# Designing a nanobody against a bacterial DUF2750 protein

The site on this bacterial DUF2750 domain-containing protein poses a mixed chemical problem. Leucine, methionine and aromatic side chains lie close to charged residues and exposed loop backbone, so a binder must cover greasy surface while giving polar groups suitable partners.

Target sequence: MQVSPVYKPISKDLFLKVGLFKSMMYCGVLWGLYKDGWAMSRHQDDPIFPFWLSAAHAERYVKAYWPNYTVRKIDPKDFNNALLPTLQRLNVIPALYTAKGLKVKLTALQMSQFFFSSQTLHFI

Starting nanobody (121 residues): QVQLVESGGGLVQPGGSLRLSCAASGITGKRYEMGWYRQAPGKQRELVARSTADGTLDYADSVKGRFTISRDNDKSTVYLQMNSLKPEDTAVYYCNIFYVDRKAERLKPSWGQGTQVTVSS

Predicted complex (target, then binder):
Amino acid sequence: MQVSPVYKPISKDLFLKVGLFKSMMYCGVLWGLYKDGWAMSRHQDDPIFPFWLSAAHAERYVKAYWPNYTVRKIDPKDFNNALLPTLQRLNVIPALYTAKGLKVKLTALQMSQFFFSSQTLHFI
Amino acid sequence: QVQLVESGGGLVQPGGSLRLSCAASGITGKRYEMGWYRQAPGKQRELVARSTADGTLDYADSVKGRFTISRDNDKSTVYLQMNSLKPEDTAVYYCNIFYVDRKAERLKPSWGQGTQVTVSS
Repeated sequence: MQVSPVYKPISKDLFLKVGLFKSMMYCGVLWGLYKDGWAMSRHQDDPIFPFWLSAAHAERYVKAYWPNYTVRKIDPKDFNNALLPTLQRLNVIPALYTAKGLKVKLTALQMSQFFFSSQTLHFI
Repeated sequence: QVQLVESGGGLVQPGGSLRLSCAASGITGKRYEMGWYRQAPGKQRELVARSTADGTLDYADSVKGRFTISRDNDKSTVYLQMNSLKPEDTAVYYCNIFYVDRKAERLKPSWGQGTQVTVSS
């Protein structure tokens, strides 16, 4: 009997990261990098879509690694309702970055469920 | 580079029909999404219909039952059949493709120049 599709067990480490970032992702403004399209990168061979919770952190990152890109706002509702479903269908993995680099990498479905759903998470 | 060419817009009386088409060139894979957005004067651009990469069809509530999107993957072309047109459907209709550009390492939207649809008596 199986857990419904919206329930996923997660590690304690990920559970804590979700708790730390959830209100910022839900209530704040998200940021991506743009130059005739949104920047992508790779992590362990996965195509990833990097995004930030702070424009300042994104700007430090672009200065160091992605010259000529601009930091561009992403409304969290647009992110969850439009972008994440599109990333899932295109097999692109959203990745939350900080000033130090990649912090959280989840499938687009997991990102939506863990950060933008009212459902209670639990860990194994 | 992906380029989009729209056609099929025009002037039509209320209750009439139009069929829009949008042909994409330069696509280098099969995982992309194409669709139609529209923008009326003084309003924000809004989704009308989308053919997703997994075959799902999304419609705005205002057009469900009246509009039908279809896709010919062999021609990289998307169509919008618009029936029972109303004056509030008057807008510029834009074709959109959303895809992964593997050469540039970017997730890109690309837009057509738009085609005018006017519904008036």

All structures here, and all verdicts on whether binding rises, falls or holds, come from computation rather than measurement. Numbering is sequential along each chain, with no antibody scheme applied. Each design mutates the running best and is compared with it.

## The target's loops and their neighbours

Problem: The binder's K108, in CDR3, packs against target D36 and forms a salt bridge with it. Will the target be bound less tightly after K108R?

Solution: No, it is predicted to be bound more tightly, and K108R joins the running best. The salt bridge persists, though the packing drops away. Arginine's broad guanidinium group may pair with the carboxylate more favourably than lysine's amine does.

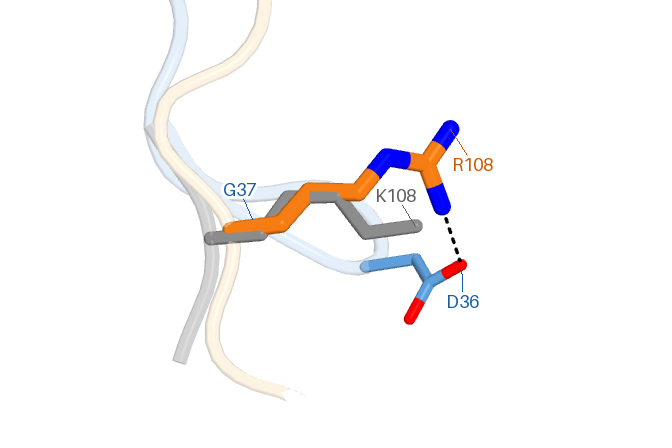
K108R near target D36 and G37, with the old side chain gray, the new one orange and target residues blue. These views use one predicted model apiece and draw its polar contacts as dashes; the text follows the consensus of the predictions, so the two can differ.

Problem: In CDR1, binder R31 hydrogen-bonds to the backbone of target R89 and packs against N91. Characterise the effect of R31K on binding.

Solution: Unfavourable: predicted binding suffers, and R31 stays. The variant cannot be placed reliably on the target. Lysine keeps the charge, so arginine's reach or hydrogen-bonding geometry probably matters.

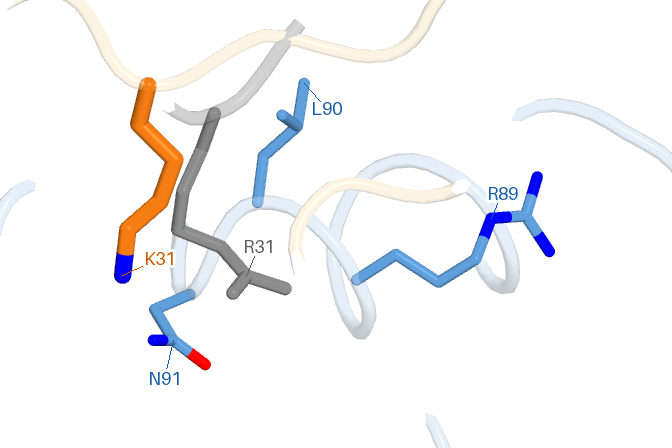
R31K beside target R89, L90 and N91.

Problem: What happens to binding if we go with R31D, replacing the same arginine that meets target R89 and N91?

Solution: Predicted binding gets weaker, so the mutation is dropped. The modelled arrangement is uncertain. An acid might seem suited to R89, but the original hydrogen bond is to its backbone, and a short carboxylate cannot donate one.

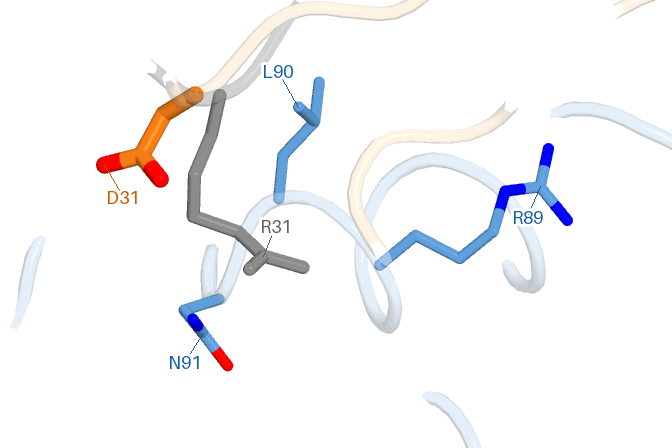
R31D beside target R89, L90 and N91.

Problem: Binder L107, in CDR3, pairs its backbone with that of target W38 and packs against M40 and F49. L107F: keep or toss?

Solution: Toss; computed binding worsens sharply. No dependable complex emerges. A rigid ring may be too bulky here, disturbing the backbone pairing as well as the packing.

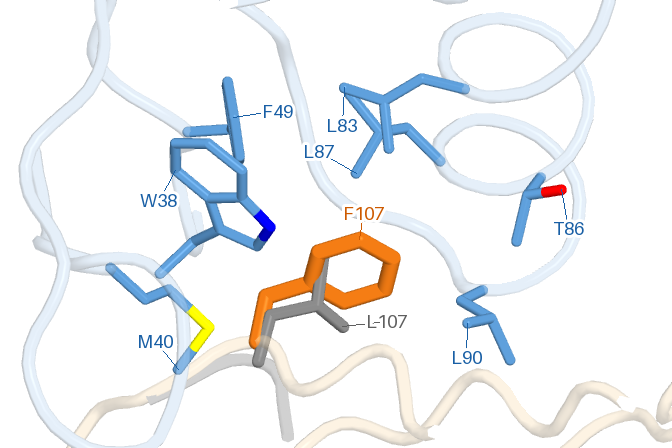
L107F among target W38, M40, F49, L83, T86, L87 and L90.

Problem: Next door, binder R106 packs against target K35 despite their like charges, and hydrogen-bonds to K35's backbone and to Y69. Is R106I worth it?

Solution: Probably not; binding is predicted to fall steeply, and R106 stays. How the variant would sit is unclear. Isoleucine removes the like charge but offers no side-chain hydrogen bonds, which seem to matter more.

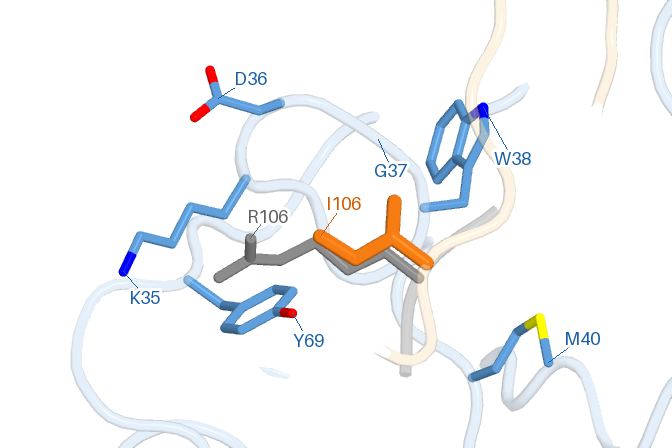
R106I near target K35, D36, G37, W38, M40 and Y69.

## Around the target's T86, R89 and L90

Problem: Binder D54, in CDR2, rests against target R89. Could you tell me whether D54W improves affinity?

Solution: No, predicted affinity drops greatly, and D54 is retained. The model finds no convincing placement. Tryptophan can stack on arginine, but here it may crowd the site while removing a helpful negative charge.

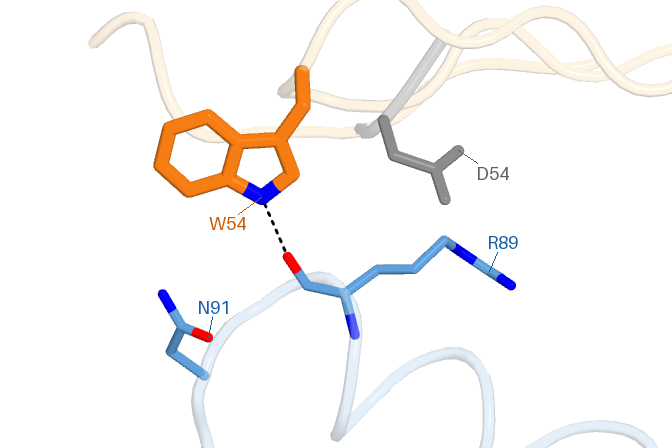
D54W near target R89 and N91.

Problem: Binder V100, in CDR3, packs against target M40. Will the target be bound less tightly after V100L?

Solution: Yes, far less tightly in the prediction, so valine stays. The binding geometry becomes uncertain. Both residues are hydrophobic, which points to shape: leucine is longer and branches farther from the backbone.

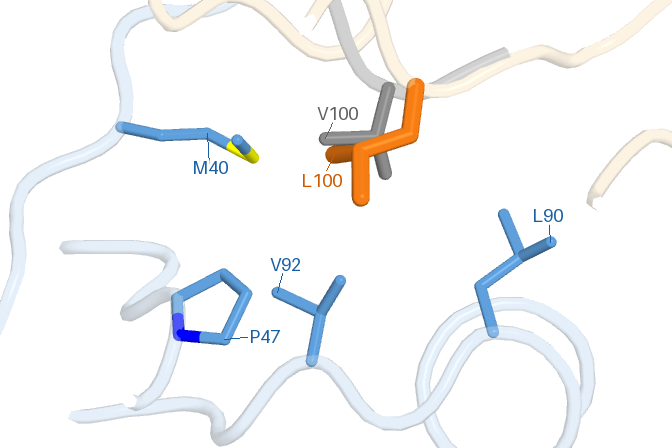
V100L near target M40, P47, L90 and V92.

Problem: Binder F98, also in CDR3, lies against T86 on a target helix. Characterise the effect of F98S.

Solution: Strongly unfavourable: modelled binding suffers, and the mutation is discarded. No trustworthy pose results. Serine may be too short to reach T86, leaving a gap.

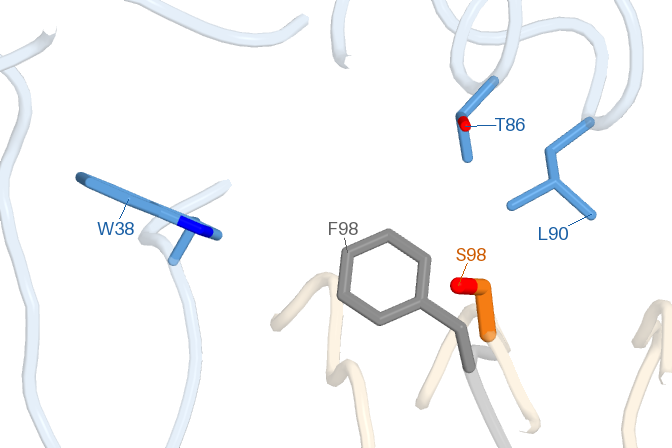
F98S near target W38, T86 and L90.

Problem: What happens to binding if we go with F98Y, adding a hydroxyl to the ring that touches target T86?

Solution: It is predicted to get much weaker, so the running best stands. The variant's position on the target is unresolved. Perhaps the rigid ring holds the hydroxyl where it has neither room nor a partner.

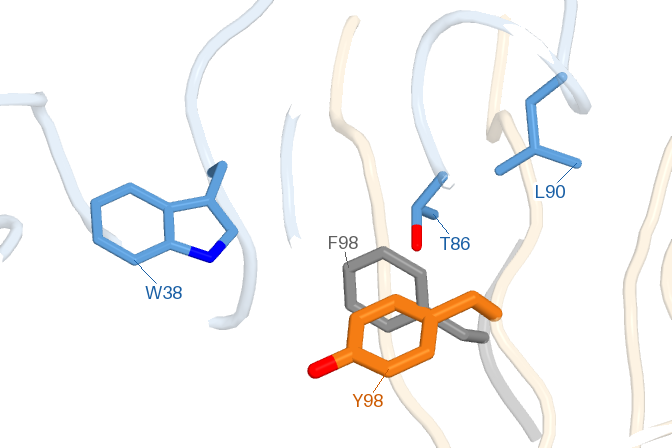
F98Y near target W38, T86 and L90.

Problem: Back in CDR1, binder R31 still contacts target N91 and the backbone of R89. R31L: keep or toss?

Solution: Toss; expected binding is far worse. There is no reliable complex to inspect. Leucine cannot make the side-chain hydrogen bond, and together with the lysine and aspartate results this suggests a need for arginine specifically.

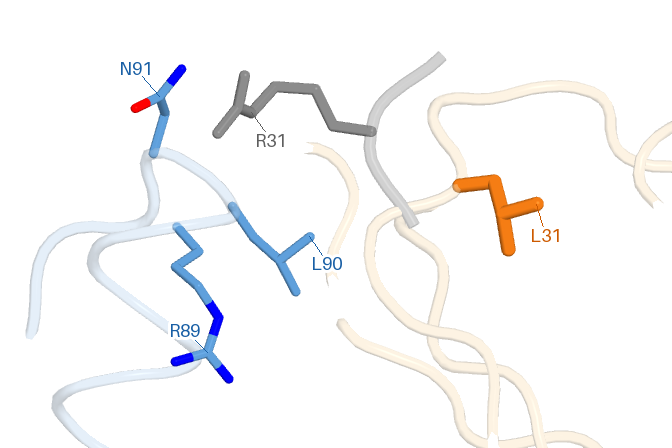
R31L, with the variant laid onto the earlier design's pose, beside target R89, L90 and N91.

Problem: F98K replaces the binder's ring against target T86 with a flexible, charged chain. Is it worth it?

Solution: Probably, yes. A gain in binding is predicted, and F98K joins K108R in the running best. K98 still packs against T86. Elsewhere, binder R31 gains packing on target P47 and a hydrogen bond to N91's backbone, and binder R50 packs against R89, while binder L107 loses touch with F49. Lysine may supply the reach serine lacks without a ring's rigidity, letting the interface resettle.

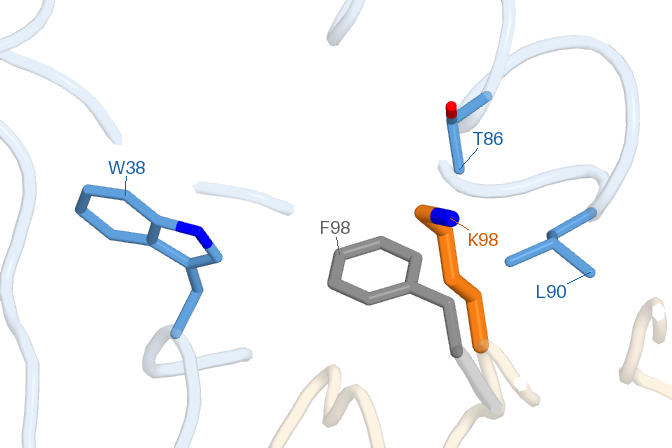
F98K near target W38, T86 and L90.

Problem: Binder P109, in CDR3, only grazes target Y34. Would you tell me whether P109F improves affinity?

Solution: Yes, predicted affinity improves greatly, and P109F is carried forward. F109 merely brushes target W38, L83 and T86, too lightly to explain so large a gain. Binder L107 regains target F49, and binder R31 trades packing on P47 for L90. Removing proline's backbone constraint may let CDR3 seat better, though the ring could contribute too.

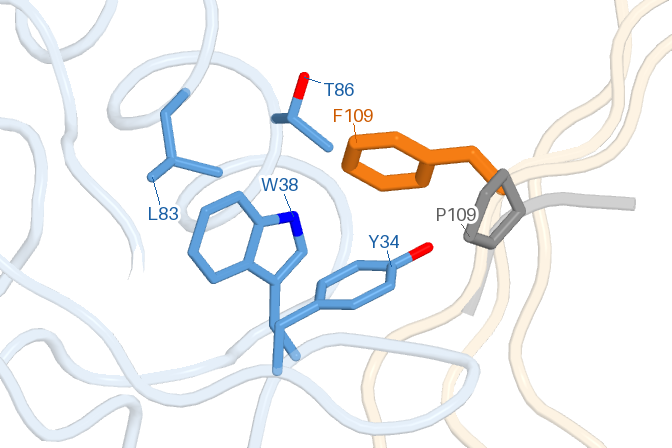
P109F near target Y34, W38, L83 and T86.

Problem: Binder K98 now packs against target T86. Will the target be bound less tightly after K98I?

Solution: Yes, computed binding is much weaker, and lysine stays. I98 still touches T86, and binder V100 gains contact with target L90. However, binder R31 loses its hydrogen bond to L90's backbone, and binder R50 no longer packs against R89. Touching T86 is evidently not enough; lysine's flexibility or charge may support the wider arrangement.

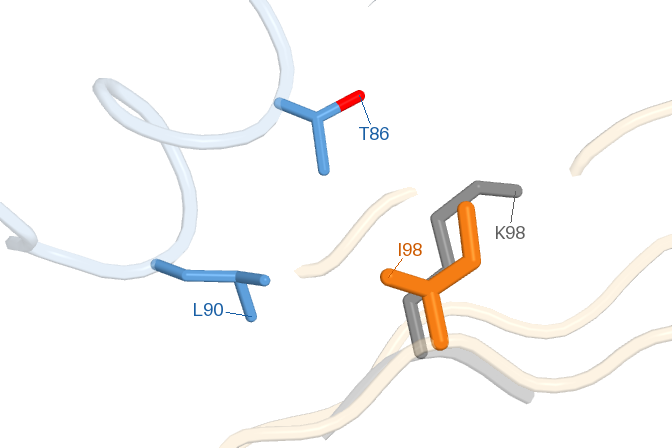
K98I near target T86 and L90.

## The binder's CDR2 and CDR1

Problem: Binder T52, in CDR2, packs against target R89. Characterise the effect of T52D.

Solution: Neutral: predicted binding is essentially unaltered, and T52 is kept. D52 makes only glancing contact with R89 and forms no salt bridge. Any charge attraction may just offset the lost packing.

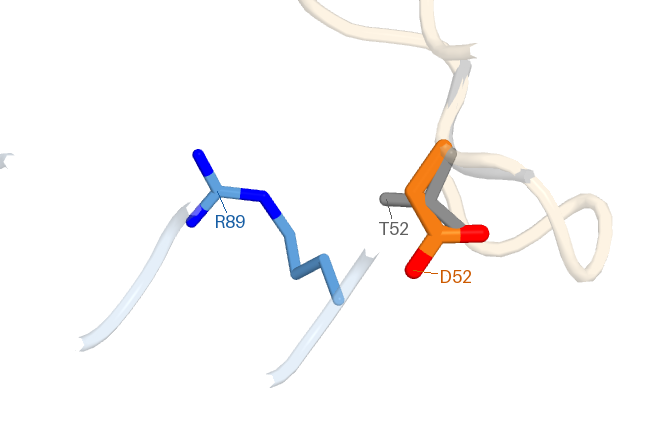
T52D beside target R89.

Problem: Binder K30, in CDR1, has no consistent contact with the target. What happens if we go with K30Y?

Solution: Nothing really; modelled binding is roughly unchanged, and K30 stays. Y30 finds no lasting partner either, probably because this position lies outside the interface.

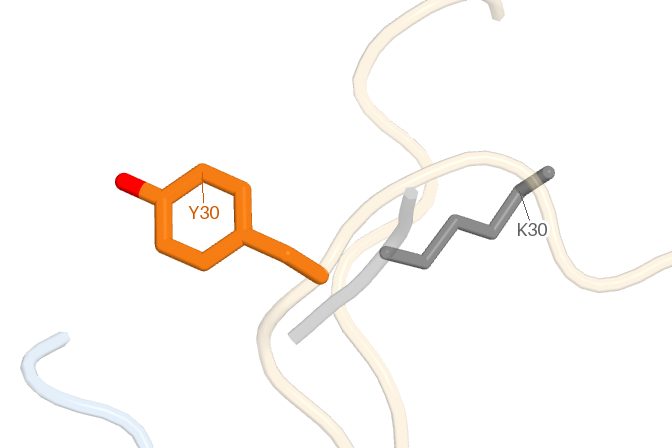
K30Y, with no target residue close enough to be drawn.

## The whole interface

The best design overall carries F98K, K108R and P109F. It is predicted to bind far better than the starting nanobody, and its interface is modelled with confidence.

Final sequence: QVQLVESGGGLVQPGGSLRLSCAASGITGKRYEMGWYRQAPGKQRELVARSTADGTLDYADSVKGRFTISRDNDKSTVYLQMNSLKPEDTAVYYCNIKYVDRKAERLRFSWGQGTQVTVSS

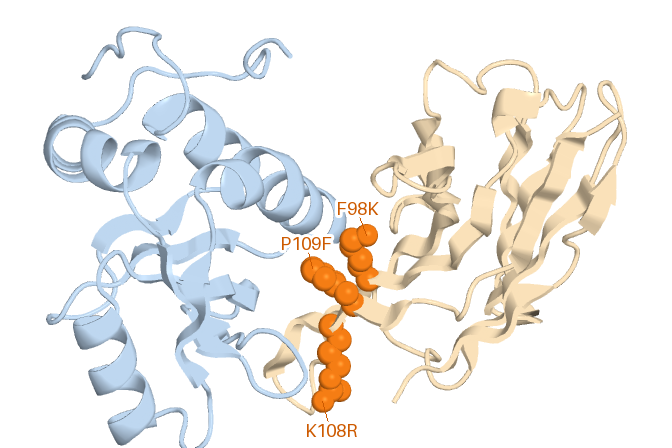
The final complex, with the target pale blue, the binder pale orange and side chains that differ from the start as orange spheres.

Along the target's loop from K35 to M40, the predictions favour a closely fitted CDR3. Binder E105 and L107 pair backbone to backbone with M40 and W38, and E105 forms a salt bridge with target R42. Binder R106 hydrogen-bonds to Y69 and K35's backbone, while R108 engages both the charge and the backbone of D36. The hydrophobic contacts favour modest side chains: valine at binder position 100 against M40, and leucine at 107 against M40 and F49.

At the target's helix, the predictions favour arginine at binder position 31, hydrogen-bonding to the backbone of R89 and L90, and a long, flexible lysine at 98 against T86. Binder E33 supplies a salt bridge to R89, though it was never varied. Aspartate is preferred to tryptophan at 54, and phenylalanine to proline at 109, despite neither making firm contact in the final model. Positions 30 and 52 tolerate the substitutions tried but gain nothing.

The predictions argue against extra bulk at 54, 100 and 107, against serine, tyrosine or isoleucine at 98, and against giving up the arginines at 31 and 106, even though both sit near positive target residues.